The starting design is an 84-residue minibinder that lies against a PqqD family protein from Brevibacillus antibioticus.

Target: MNLKYKIMETVSSVDIDGQRYLMDSKTANYFSLDPISIYVWEMLKESNDFETIVIRVVAEYNAQKEDVIVDIQSFIHDLIENGLLKVVS

Starting binder: MIKIYADVVKKKYKFEYGNYVVTAYIFKHNNGIIVAVFVEDKDDPDDRSFYYLYVKDGKIKVFAENGNEEIEDFVIEKAKELAK

The binder's first strand pairs with the target backbone at Y30 and S32, while binder I2 and I4 rest against the target's helices. Its later strands cover target V14, I16, Y21 and M23. All structures and binding effects here come from computation rather than experiment. Every swap is in the binder, and each mutant is compared with the template, the best design so far.

Problem: What is the verdict on H29Y, R48H and F50L together: a help, a hindrance, or neither?

Solution: A predicted hindrance. In the template, H29 hydrogen-bonds to target Y21, R48 touches target T10, and F50 touches target S12. The mutant cannot be placed reliably, so contacts cannot explain the loss.

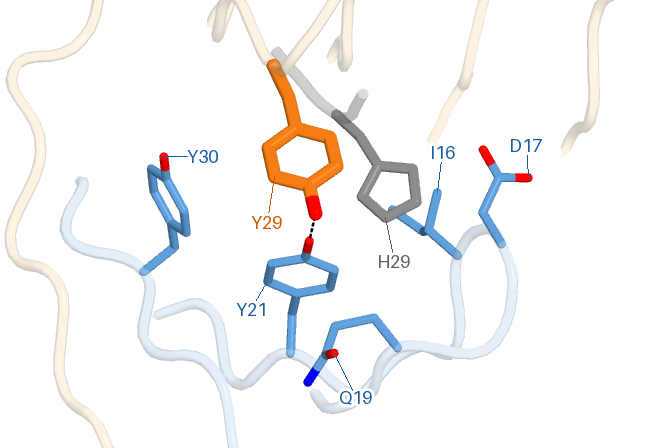
H29Y near target I16, D17, Q19, Y21 and Y30, with the old side chain gray, the new one orange and the target blue. Here and below, any dashes link polar atoms that lie close in one sampled model; the text goes by what most predictions agree on, which may be fewer bonds.

Problem: In short, what is the expected effect of H29Y, N30K and F63L?

Solution: They are expected to diminish binding. Loop residue N30 only grazes target D17, whereas F63 covers target V14 and I16. Again the pose is uncertain. H29Y recurs, but is never tested alone.

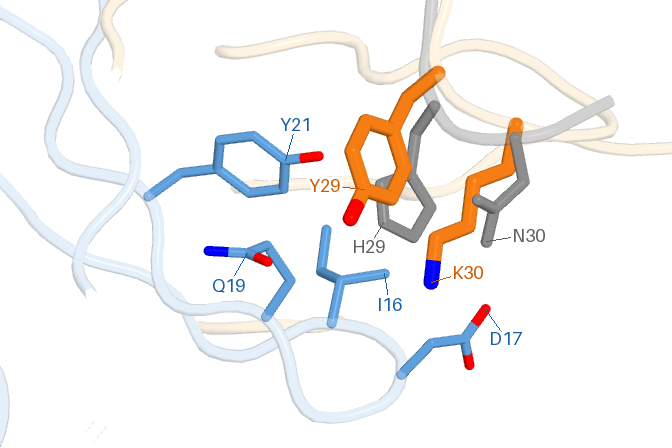
H29Y and N30K laid onto the earlier pose, near target I16, D17, Q19 and Y21.

Problem: If Y5F, F38L and F50L were the only differences from the template, would binding stay the same?

Solution: No, it is predicted to decrease. Y5 pairs with target S32 through its backbone, and F38 lies against target M23 and S25. Losing two rings may thin the interface, but no dependable pose confirms this.

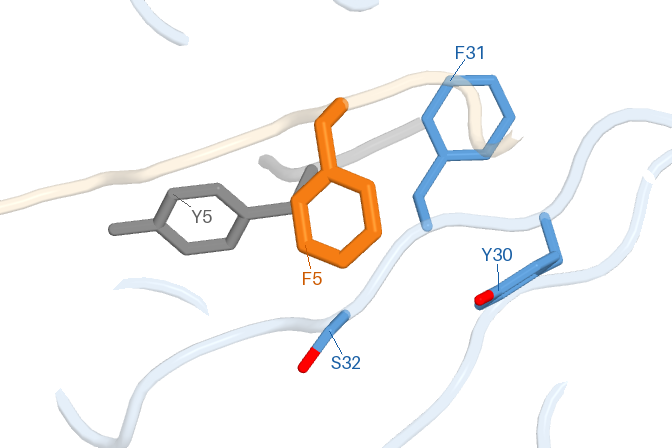
Y5F beside target Y30, F31 and S32.

Problem: Does the mutant with A6P, D7V and Y52W bind less well than the template?

Solution: No, it is predicted to bind far better, and becomes the template. On strand 5, W52 keeps the hydrogen bond to target S12 and extends beyond V14 and M23 to S13, Y21 and L22. V7 gives up aspartate's side-chain bond to target Y30 but keeps the backbone pairing and adds contact with Y21, F31 and S32. P6 makes little contact. Broader nonpolar burial probably helps, though the credit cannot be divided.

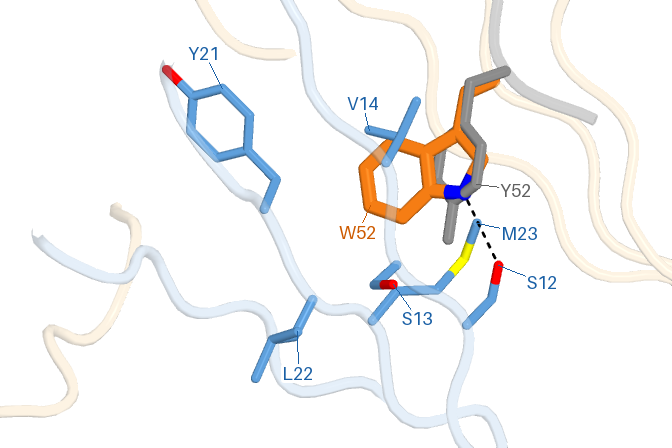
Y52W among target S12, S13, V14, Y21, L22 and M23.

Problem: Should I34W be avoided?

Solution: Yes, predicted binding drops sharply. Both side chains on strand 4 meet target I16 and Y21, but the pose shifts and binder I2 loses target I36 and D71. Tryptophan is probably too bulky here.

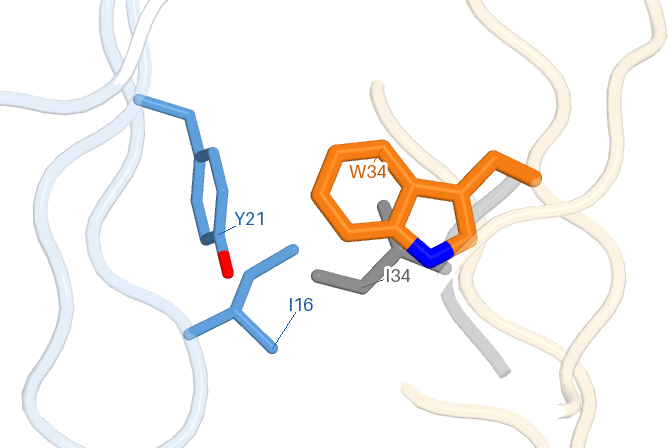
I34W against target I16 and Y21.

Problem: Imagine the template with only A36G. How would its affinity compare?

Solution: It is predicted to be higher, and the swap is kept. Alanine on strand 4 touches target M23 and Y30. With glycine, the backbone hydrogen-bonds to target Y30, which also gains contact with binder F27 and W52. Removing the methyl seems to make room for that tyrosine.

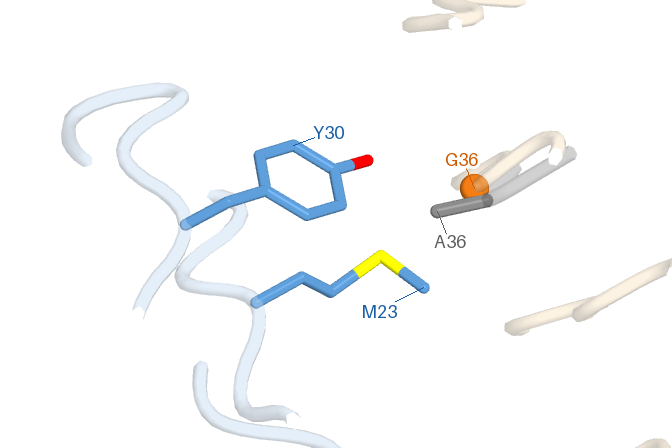
A36G beside target M23 and Y30.

Problem: Do Y5I, F50N and E65V help, hinder, or neither?

Solution: They are a large predicted hindrance. I5 keeps its backbone pairing. N50 trades a ring's contact with target T10, S12, M23 and S25 for a hydrogen bond to S12, while V65 and W52 lose their bonds to that serine. The new bond seems poor compensation for the lost surface.

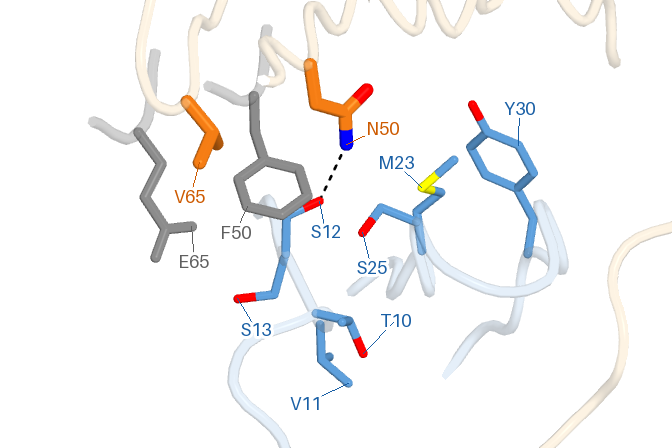
F50N and E65V near target T10, V11, S12, S13, M23, S25 and Y30.

Problem: Briefly, what should M1R do to binding?

Solution: It is expected to have essentially no effect, and is not kept. Either residue merely brushes target D34, I36 and S37, so the added charge apparently finds no firm partner.

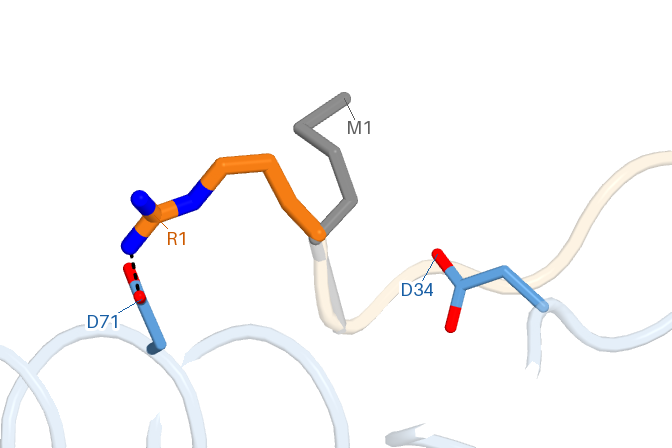
M1R near target D34 and D71.

Problem: With Y25H as the only difference, would binding remain the same?

Solution: No, it is predicted to increase, and H25 joins the template. The smaller ring on strand 3 retains contact with target A28 and Y30 and adds a hydrogen bond to Y30. A compact polar side chain may fit better beside that tyrosine.

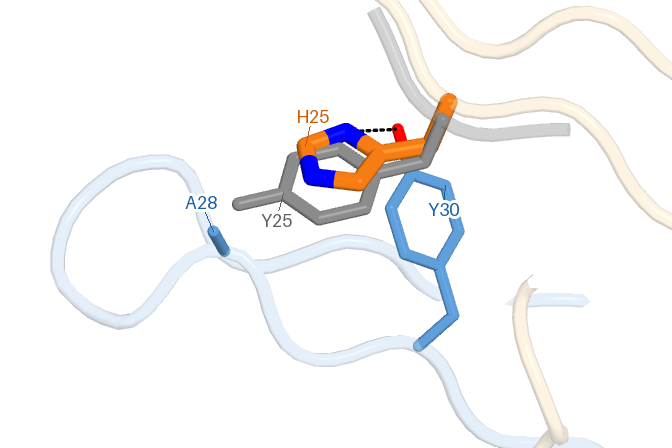
Y25H beside target A28 and Y30.

Problem: Does the mutant with I2M, F38L and F63H bind less well?

Solution: Yes, less well in the prediction. M2 reaches target V40 and I72, but L38 loses target M23 and A28, and H63 loses target I16. Reduced cover over these nonpolar residues may outweigh methionine's reach.

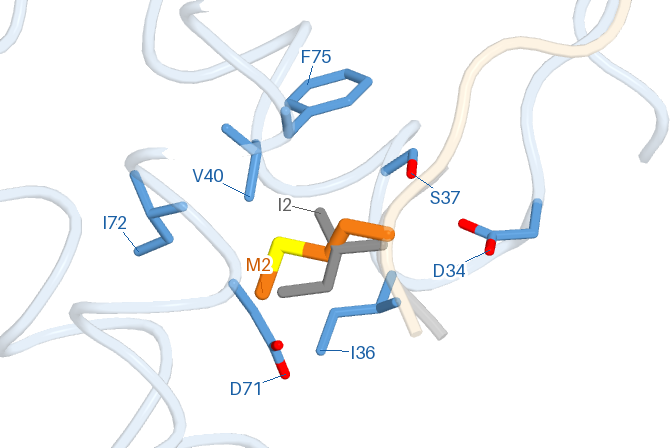
I2M near target D34, I36, S37, V40, D71, I72 and F75.

Problem: Is Y54F a swap to avoid?

Solution: Not necessarily; it is predicted to be neutral, and the template stands. The ring still meets target I16, but its hydrogen bond to target D17 goes, as do binder H29's bonds to both residues. Those bonds seem to contribute little, perhaps because water can replace them.

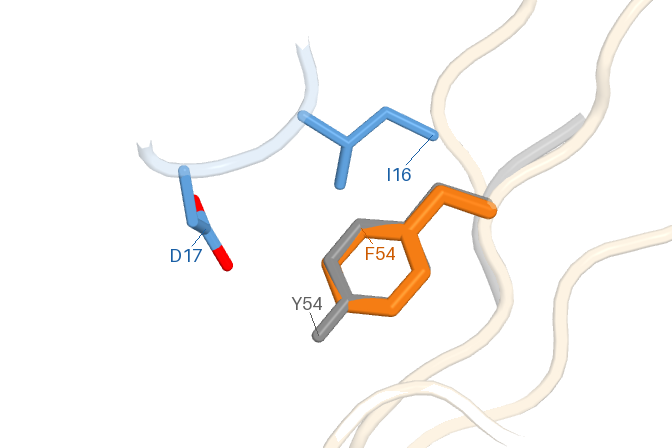
Y54F beside target I16 and D17.

Problem: Imagine a version carrying I2T, F27Y and H29M. How would its affinity compare?

Solution: Its predicted affinity is far lower. T2 adds hydrogen bonds to target D71, and Y27 keeps the same neighbours. M29 loses all of histidine's hydrogen bonds, including the one to target Y21. That loss may matter, as may placing polar threonine against target I36 and F75.

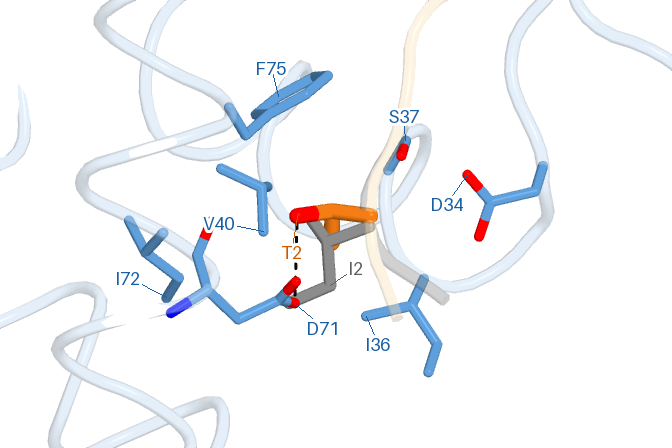
I2T near target D34, I36, S37, V40, D71, I72 and F75.

Problem: What is the verdict on Y5E, H25N and R48I: help, hindrance, or neither?

Solution: Neither, in the prediction, so none is kept. E5 preserves the backbone pairing with target S32. N25 still touches target Y30 without hydrogen-bonding to it, and I48 moves from target E9 and T10 to S25. These positions look tolerant, although opposing effects could cancel.

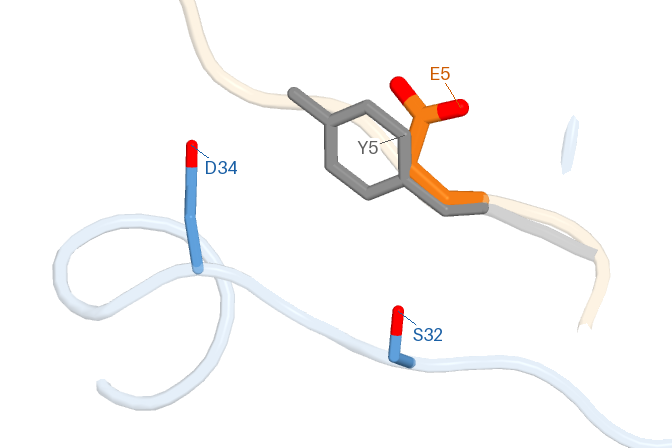
Y5E beside target S32 and D34.

Problem: What is the expected effect of G36E?

Solution: It is expected to diminish binding greatly. Glutamate touches target M23 and Y30 and replaces the backbone bond to Y30 with a side-chain one, while binder H25 and F38 lose target A28. It probably crowds a spot where even alanine does less well than glycine, and buries a charge too.

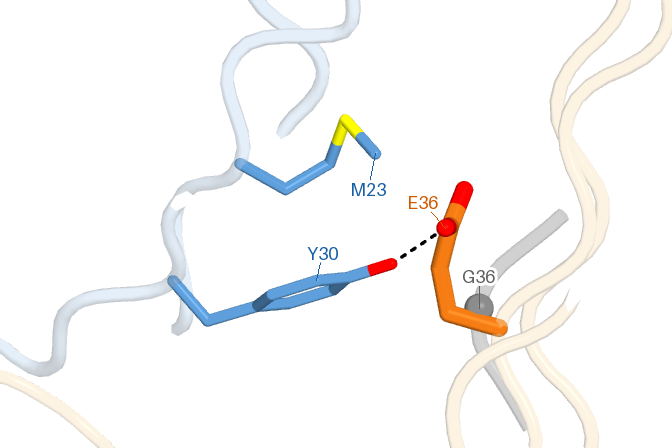
G36E against target M23 and Y30.

Problem: If only I2K, W52L and F63N differed, would binding hold steady?

Solution: No, it is predicted to fall steeply. K2 leaves its site by target I36 and F75. L52 loses the hydrogen bond to target S12 and contact with L22, M23 and Y30. N63 bonds to the backbone of target D15 but releases I16. Nonpolar contact shrinks in three places, which likely explains the drop.

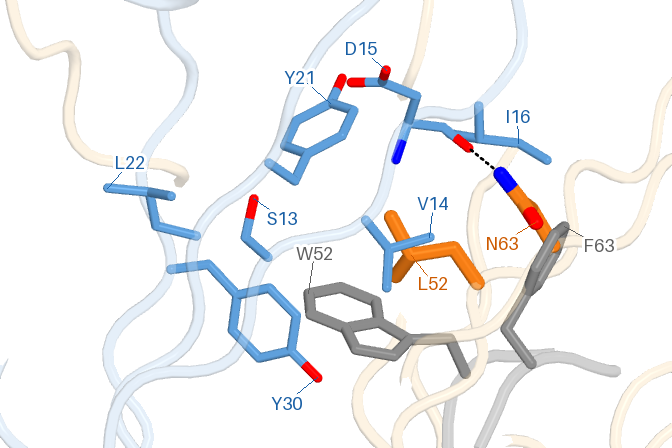
W52L and F63N near target S13, V14, D15, I16, Y21, L22 and Y30.

Problem: Does the E65M mutant bind less well than the template?

Solution: No, about as well in the prediction, and the template is unchanged. Methionine on strand 6 still touches target S12 but lacks glutamate's hydrogen bond, which therefore seems dispensable.

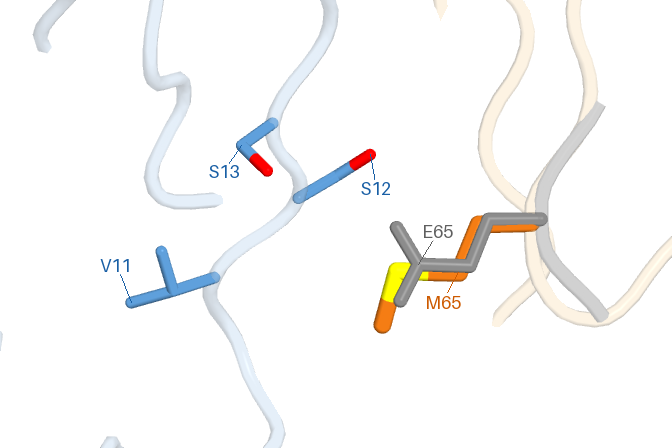
E65M near target V11, S12 and S13.

Problem: Should the combination of V7F, F27L and I34L be avoided?

Solution: Yes, modelled binding drops. F7 keeps its backbone pairing but loses target F31, L27 loses target Y21, and L34 loses target I16. All three remain hydrophobic, so shape appears to matter too.

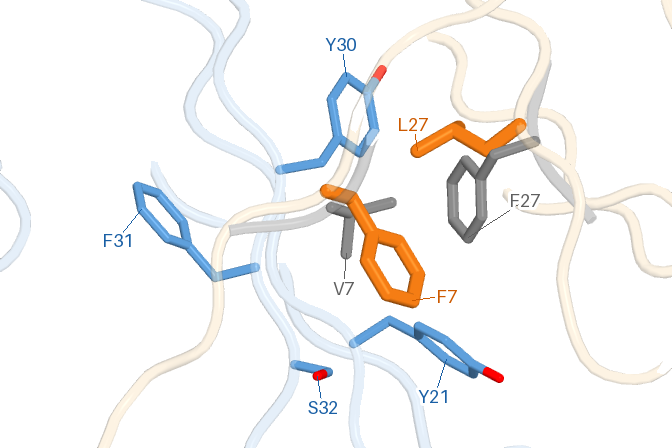
V7F and F27L near target Y21, Y30, F31 and S32.

Problem: Imagine the template with H29F, R48T and F50N. How would its affinity compare?

Solution: It is predicted to be lower. F29 touches target I16, D17, Q19 and Y21 but cannot make histidine's hydrogen bonds. T48 lets go of target E9 and T10, and N50 of T10 and S25. Any of these losses could contribute.

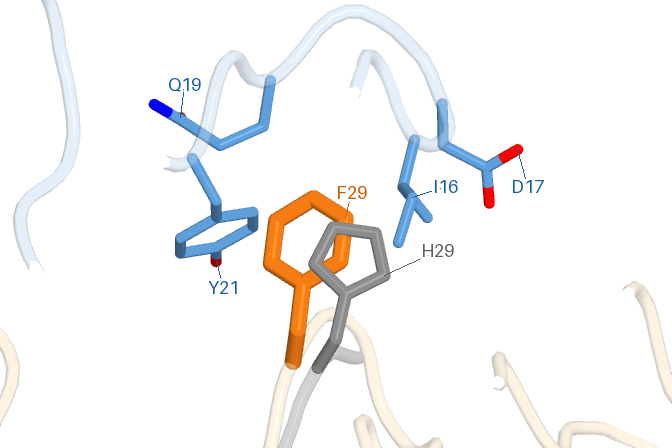
H29F near target I16, D17, Q19 and Y21.

The best design carries A6P, D7V, Y25H, A36G and Y52W. It has a confidently modelled interface and is predicted to bind far better than the start.

Final binder: MIKIYPVVVKKKYKFEYGNYVVTAHIFKHNNGIIVGVFVEDKDDPDDRSFYWLYVKDGKIKVFAENGNEEIEDFVIEKAKELAK

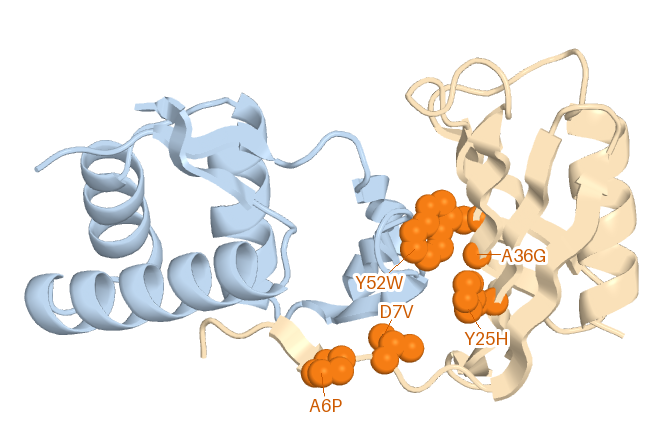
The final complex, with the target pale blue, the binder pale orange and the changed side chains as orange spheres.

The predictions favor a binder that pairs its backbone with target Y30 and S32 and covers the target's strands with well-fitted nonpolar side chains. Around target Y30, they favor glycine at binder position 36 and a compact polar residue such as histidine at 25. Tryptophan at 52 and valine at 7, gained together with proline at 6, supply broad contact, and isoleucine suits 34. Combined swaps suggest, less firmly, keeping isoleucine at 2, histidine at 29 and phenylalanine at 27, 38, 50 and 63.

Binder positions 1, 54 and 65 tolerate the swaps tried, and 5 and 48 may be flexible too. The predictions argue against bulk at 34, bulk or charge at 36, and trading nonpolar cover for an extra hydrogen bond.